Designing a minibinder for an Arsenicicoccus YlxR domain-containing protein

The target is a YlxR domain-containing protein from Arsenicicoccus.

Target sequence: MRTCVGCREVAARTALLRVVAESDDDGQWHVAADPHKRRAGRGAWLHPDPACLDLAVRRKAFGRALRAEVAVDAPALRAWVEEQAASRSRSVDTPSSPLPAPSENRKRV

Starting binder sequence: SRPREYRLINYFDPLFARLGVSDDRFNQLLDDAVVRVNAEAGADPYSEDMSEAQLERMRRLMLRAYRRIRRAQ

The two are predicted to dock like this:
């Protein structure tokens, strides 16, 4: 179980995106997605929802959670979160559950 | 300035870790302290910078939290 830095609710690690601090070529720190949860260093946890991202950005929670002064805006992370939300919508429209047998005739768009 | 806030955070991080406080719990303590300091100063919770007075107040809140947790162990 982990706490979302945006909404402050406890959730399963599988429901949360791990994020890390990453330095760019100019030495500016940014928040980066770690979807495979394998990147070294300190992480923070966020629901992959624009609402939770908005809360974390507004409250400047990423820098405190990552112990690093990251850029206040997170445009790369926002793009990733929005793509994940779109992907979740496509996933819900397709019957690709690993437990039940999949059916191609059950695809919905 | 933001460098002073991060010096404060990095001062307390290892202290709380030695008490067995998780990153999640420490983050909650930090966020609660920021909200309280902004409220006491009449500042917007989304203020970009803390003044020296706000940082000193935050330091004292974090020290109080540290002592409270240490006593409970």
């Amino acid at each position: 179980m982990r706490t979302c830095v945006g909404c402050r609710e406890v959730a399963a690690r599988t429901a949360l995106l791990r994020v890390v601090a990453e330095s760019d070529d100019d030495g500016q720190w940014h928040v980066a997605a770690d979807p495979h949860k394998r990147r070294a260093g300190r992480g923070a946890w966020l629901h992959p929802d624009p609402a939770c991202l908005d809360l974390a950005v507004r409250r400047k929670a990423f820098g405190r959670a990552l112990r690093a002064e990251v850029a206040v805006d997170a445009p790369a992370l926002r793009a990733w979160v929005e793509e994940q939300a779109a992907s979740r919508s496509r996933s819900v429209d397709t019957p690709s559950s690993p437990l039940p047998a999949p059916s191609e005739n059950r695809k919905r768009v | 300035s933001r460098p002073r806030e991060y010096r404060l955070i990095n001062y307390f991080d290892p202290l709380f870790a030695r008490l067995g406080v998780s990153d999640d719990r420490f983050n909650q303590l930090l966020d609660d302290a920021v909200v309280r300091v902004n409220a006491e100063a009449g500042a917007d919770p989304y203020s970009e910078d803390m003044s020296e007075a706000q940082l000193e107040r935050m330091r004292r809140l974090m020290l109080r939290a540290y002592r409270r947790i240490r006593r409970a162990q």

All structures and binding outcomes described here are computed predictions rather than measurements.

Q: Tighter or looser binding after D13W in the binder's first helix?

A: Much looser, by prediction. In the starting design, D13 forms salt bridges with target R42 and R67 and rests against the latter. With tryptophan there, the binder cannot be placed on the target with confidence. A bulky, neutral ring is probably a poor substitute for a small acid beside these positive arginines. The starting design remains the current lead.

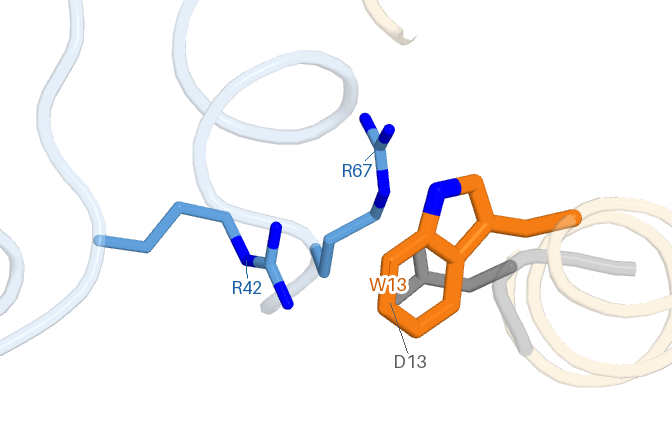
D13W beside target R42 and R67, with the old side chain in gray, the new one in orange and target residues in blue. Dashes in these pictures mark polar contacts in a single prediction; the text counts only contacts that most of the models share.

Q: Is the Q28E design a poorer binder than the current lead?

A: No, it is predicted to be a better one. In the binder's second helix, Q28 lies against target R8, whereas E28 only grazes it. No new salt bridge appears, so the contacts do not explain the gain, although extra negative charge may suit this arginine-rich surface at longer range. Q28E is carried forward in the current lead.

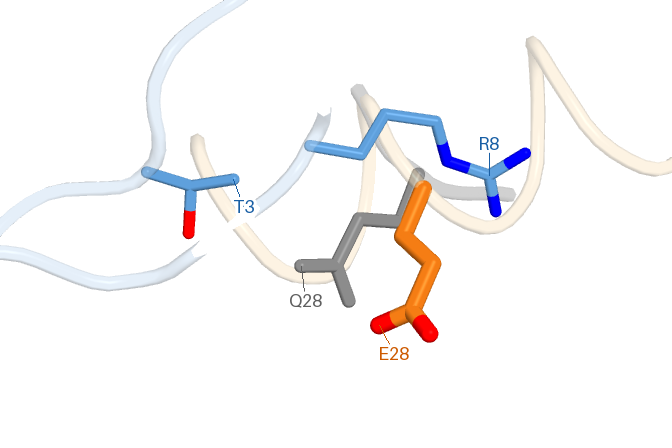
Q28E with target T3 and R8.

Q: What's the verdict on D23I/F26Y/Y46A?

A: Unfavourable, with far weaker binding expected. On the binder's second helix, D23 pairs with target R42 and R67, and F26 leans on target R67. The binder's loop residue Y46 lies against target R58 and R59. The mutations remove a charge, add a hydroxyl and strip away a ring, respectively, and no reliable complex emerges. Any of them could contribute, and none is kept.

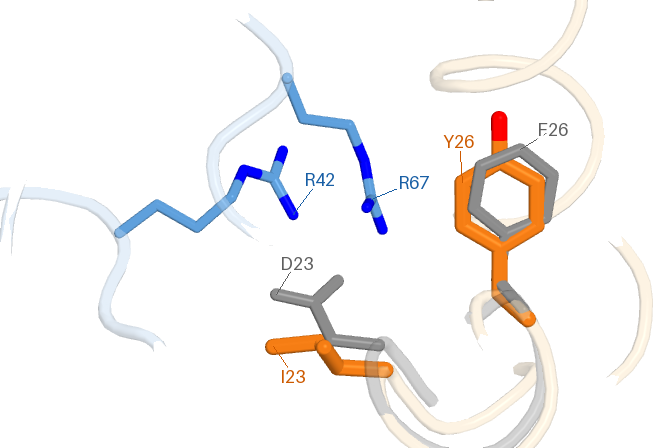
D23I/F26Y laid onto the earlier design's pose, near target R42 and R67.

Q: Does I9M compromise recognition of the target?

A: Yes, predicted recognition suffers. In the binder's first helix, both isoleucine and methionine sit against target R64, so the differences lie elsewhere. Binder D23 loses its salt bridge to target R67, while binder D13 and Y6 stop packing against target R67 and G63, respectively. In exchange, binder Y6 hydrogen-bonds to the backbone of target A68, and binder D24 pairs with target R2. The longer, flexible methionine may unsettle the arrangement around target R67. The current lead keeps I9.

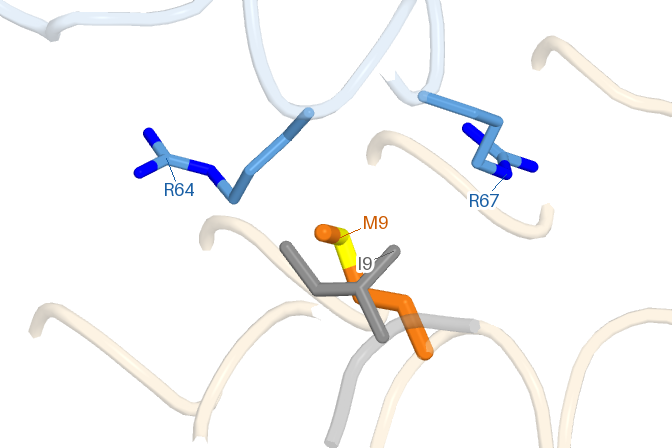
I9M next to target R64 and R67.

Q: Tighter or looser binding after D23Y?

A: Far looser in the prediction. Tyrosine cannot supply the salt bridges that binder D23 makes with target R42 and R67, and the design finds no convincing placement. Because this mutation comes alone, it shows that position 23 is sensitive in its own right, probably to lost charge, added bulk or both. D23 stays.

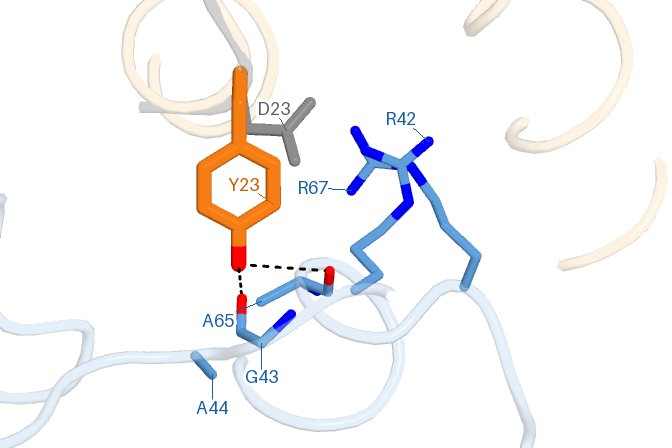
D23Y among target R42, G43, A44, A65 and R67.

Q: Is D32N/D44P/E48L a poorer binder than the current lead?

A: Yes, it is modelled as a much poorer one. Binder D32, in the second helix, forms a salt bridge with target R8. In the binder's loop, D44 pairs with target R58 and E48 rests on target K60. With these acids gone, the bound arrangement becomes uncertain. Reduced attraction to a positive surface is a plausible cause, and proline may also reshape the loop, but the effects cannot be separated. The design is set aside.

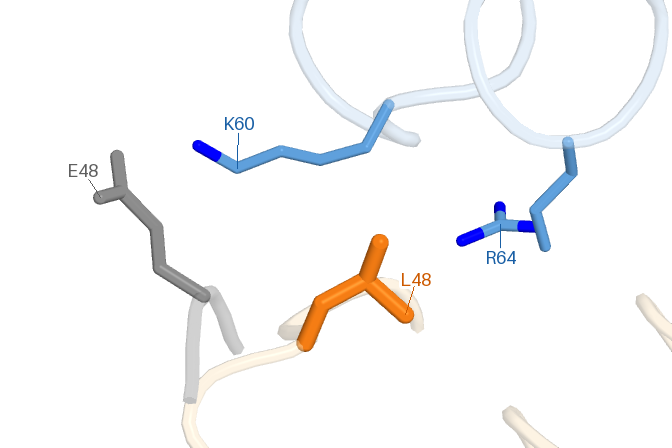
E48L superimposed on the earlier design's pose, with target K60 and R64.

Q: What's the verdict on N27D/L30I/Q54E?

A: Strongly unfavourable for predicted binding. In the binder's second helix, N27 touches target A65 and hydrogen-bonds to target R67, while L30 lies against target R64. Binder Q54, in the third helix, has no lasting contact. The new design yields no trustworthy complex despite being more negative, which suggests that local fit matters as well as charge. Which mutation does the damage is unclear, and all are dropped.

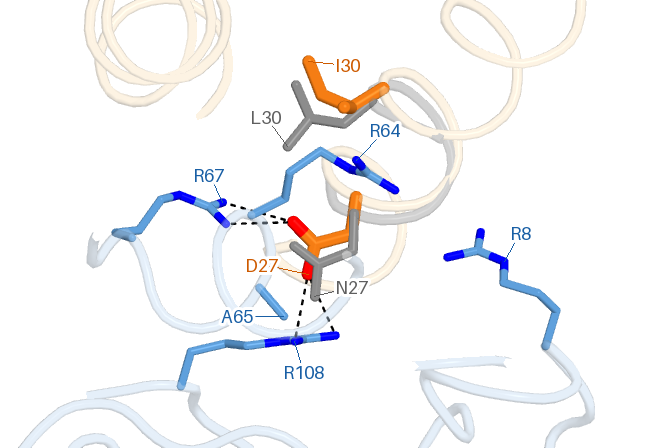
N27D/L30I with target R8, R64, A65 and R67.

Q: Does P3A/E5L/L63E compromise recognition of the target?

A: No, predicted recognition improves greatly. In the binder's first helix, A3 only brushes target E69, as proline does, and L5 gives up the salt bridge from E5 to target R64. Binder position 63, in the third helix, makes no steady contact before or after.

The new contacts appear elsewhere. Binder R2 hydrogen-bonds to the backbone of target V70, and binder Y6 settles against target R64 and bonds to its backbone, while binder V34 loses its packing there. Changes near the start of the first helix may let it seat better, but no single mutation can take the credit. All three join Q28E in the current lead.

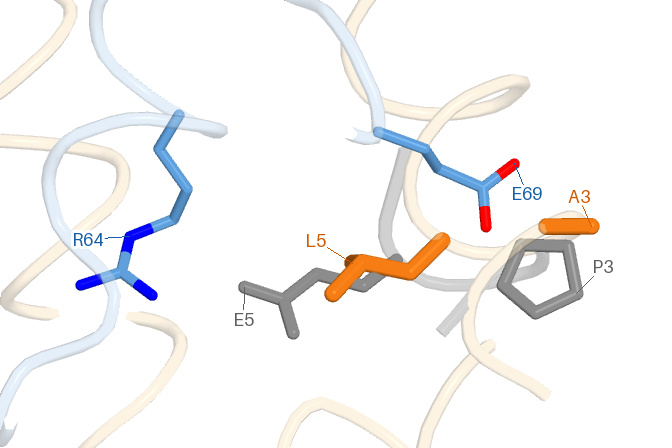
P3A/E5L near target R64 and E69.

Q: Tighter or looser binding after D13Y/D24T/Y46T?

A: Much looser, as computed. Binder Y13 touches target R42 and R67 and hydrogen-bonds to the former, but the aspartate's salt bridges are gone. In the binder's second helix, D24 hydrogen-bonds to the side chain and backbone of target T3, which T24 hardly reaches. Binder T46 trades the tyrosine's packing against target R59 for hydrogen bonds with target K60 and R64. Binder D23 also loses its bridge to target R67. The new contacts apparently cannot make up for these losses, and the current lead stands.

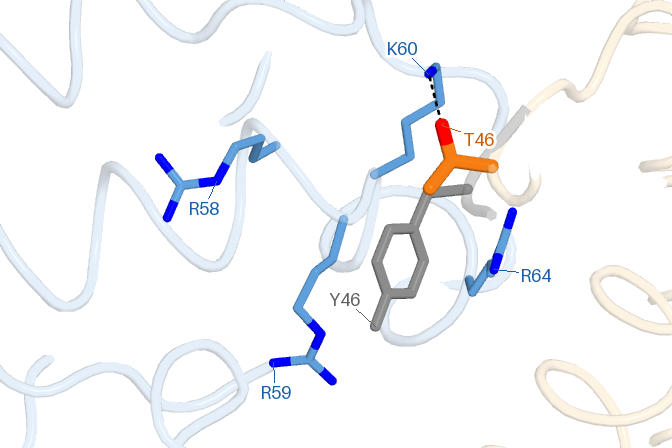
Y46T alongside target R58, R59, K60 and R64.

Q: Is R7E/N27D/E48D a poorer binder than the current lead?

A: Yes, it is expected to bind less well. Position 7, in the binder's first helix, has no stable contact either way. Binder D27 forms a salt bridge with target R67 but gives up the asparagine's contact with target A65. The shorter D48 in the binder's loop still touches target K60, yet lacks the glutamate's bridge to target R64. Binder R2 gains a bridge to target E69, while binder Y6 loses its hold on target R64. Weaker engagement of that arginine may outweigh the new charge pairs. These mutations are not kept.

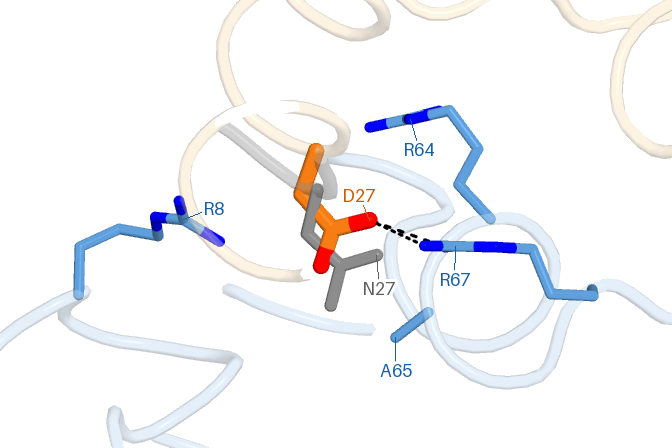
N27D with target R8, R64, A65 and R67.

Q: What's the verdict on N10Q?

A: Neutral, with predicted binding essentially unchanged. From the binder's first helix, both asparagine and glutamine hydrogen-bond to the backbone of target R67. The shared amide seems to do the job at either length, although binder D24 stops packing against target T3. The current lead retains N10.

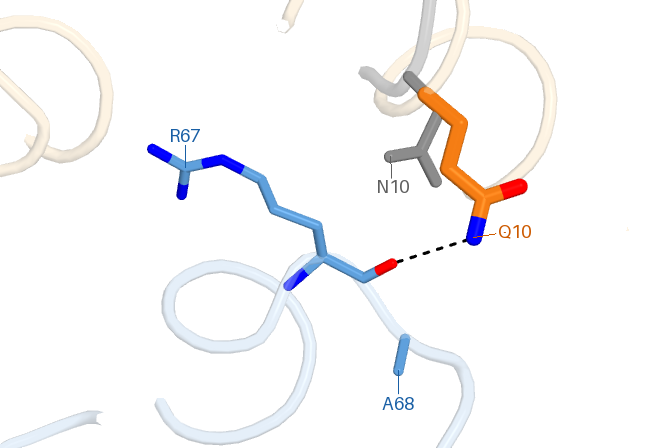
N10Q beside target R67 and A68.

Q: Does D23W/N27D/D31Q compromise recognition of the target?

A: Yes, severely, according to the prediction. All three sit in the binder's second helix. W23 lies against target R64, A65 and R67 in place of the salt bridges to target R42 and R67. Binder D27 turns from target A65 and R67 to pair with target R8 and R64. Binder D31 bridges target R8, R59 and R64, whereas Q31 only hydrogen-bonds to the last. Binder Y6 and N10 also lose their bonds to the target backbone. One new acid probably cannot replace the well-placed ones removed, and the design is discarded.

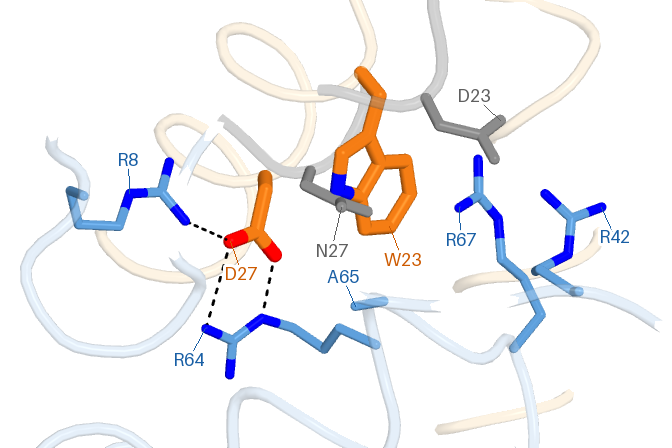
D23W/N27D among target R8, R42, R64, A65 and R67.

Q: Tighter or looser binding after Y6F?

A: Neither, really, in the prediction. In the binder's first helix, phenylalanine covers the same patch as tyrosine: target G63, R64, R67, A68 and E69. Only the hydrogen bond to the backbone of target R64 disappears, which suggests that the ring matters more than its hydroxyl. Y6 stays in the current lead.

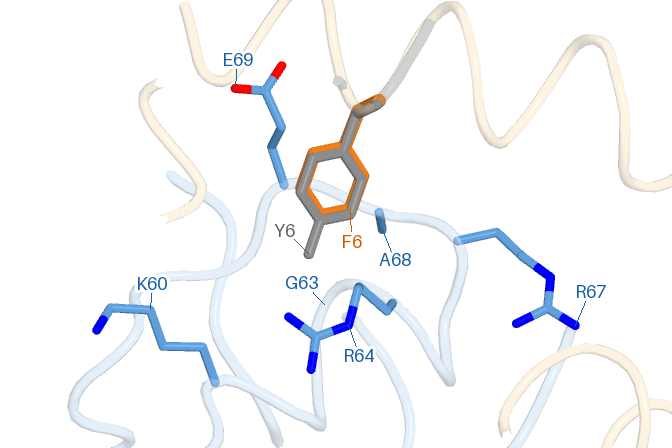
Y6F with target G63, R64, R67, A68 and E69.

Q: Is the D24Y design a poorer binder than the current lead?

A: No, it is predicted to be about equivalent. Binder Y24 still rests against target T3 but makes none of the aspartate's hydrogen bonds. Those bonds may add little, or the ring may compensate for them. The same substitution is very costly next door at binder position 23, so neighbouring acids need not be equally important. D24 is retained.

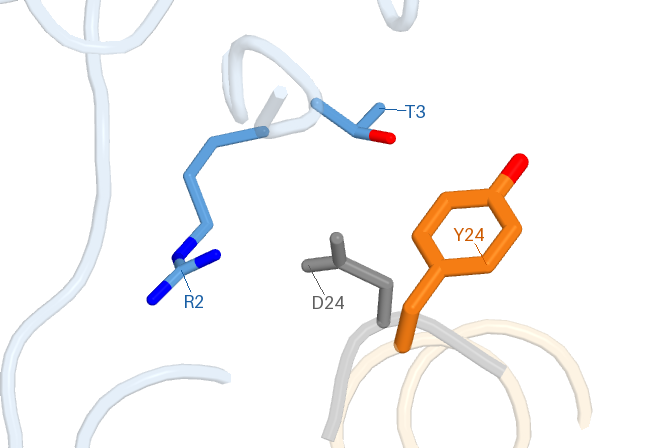
D24Y near target R2 and T3.

Q: What's the verdict on R2K?

A: Neutral, with little change in modelled binding. At the start of the binder's first helix, R2 lies along target E69 and hydrogen-bonds to the backbone of target V70. Lysine keeps the positive charge but only skims target E69, V70 and V72, so the arginine's closer contacts appear dispensable. The current lead is unchanged.

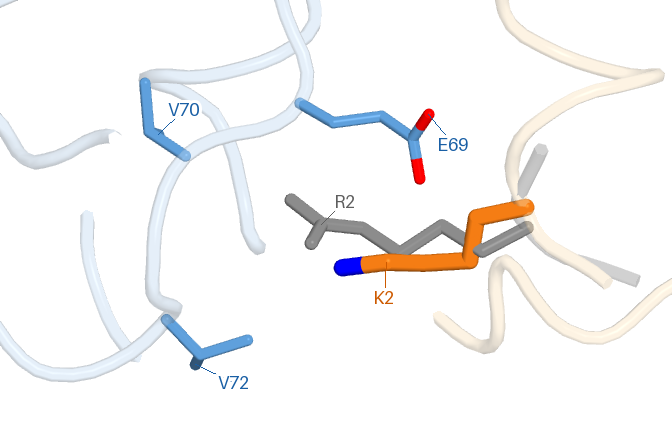
R2K beside target E69, V70 and V72.

Q: Does I9E/D13E/N27Y compromise recognition of the target?

A: Yes, predicted recognition falls sharply. Binder I9 lightly touches target R64 and R67, binder D13 bridges target R42 and R67, and binder N27 meets target A65 and R67. The mutations charge a hydrophobic position, lengthen an acid and replace a small amide with a ring, leaving no dependable bound structure. Crowding around target R67 is one possible cause, though the mutations cannot be judged separately. None is carried forward.

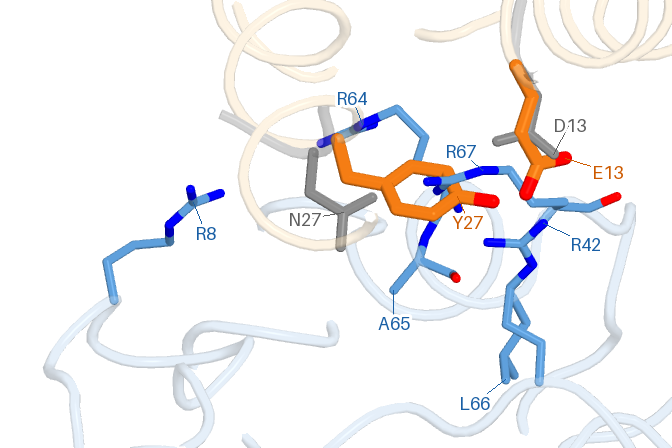
D13E/N27Y placed on the earlier design's pose, with target R42, R64, A65 and R67.

The best design overall carries P3A/E5L/Q28E/L63E and is predicted to bind far better than the starting design, with a confidently modelled interface.

Final binder sequence: SRARLYRLINYFDPLFARLGVSDDRFNELLDDAVVRVNAEAGADPYSEDMSEAQLERMRRLMERAYRRIRRAQ

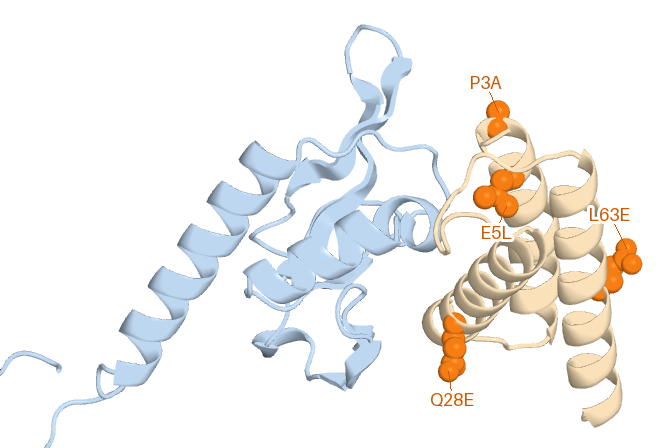
The whole final complex, with the target in pale blue, the binder in pale orange and side chains that differ from the start as orange spheres.

The predictions favour a binder that meets this target's arginines with well-placed acids. The clearest cases are binder D13 and D23, which both engage target R42 and R67, and where a single aromatic replacement is very costly. Binder D31, facing target R8, R59 and R64, and binder E48, facing target K60 and R64, also look worth keeping, although they change only alongside other mutations. Glutamate is favoured over glutamine at binder position 28, and P3A/E5L/L63E is favoured as a group.

Around these charges, the preferred designs have an aromatic ring at binder position 6, either tyrosine or phenylalanine, and an amide at position 10, either asparagine or glutamine. They also retain binder F26, N27, L30 and Y46, though the evidence for these comes from combined mutations. The binder tolerates lysine at position 2 and tyrosine at position 24. The predictions argue against bulky neutral residues at binder positions 13 and 23, against removing several interface acids together, and against assuming that any added acid helps, since every design containing N27D is predicted to bind more weakly.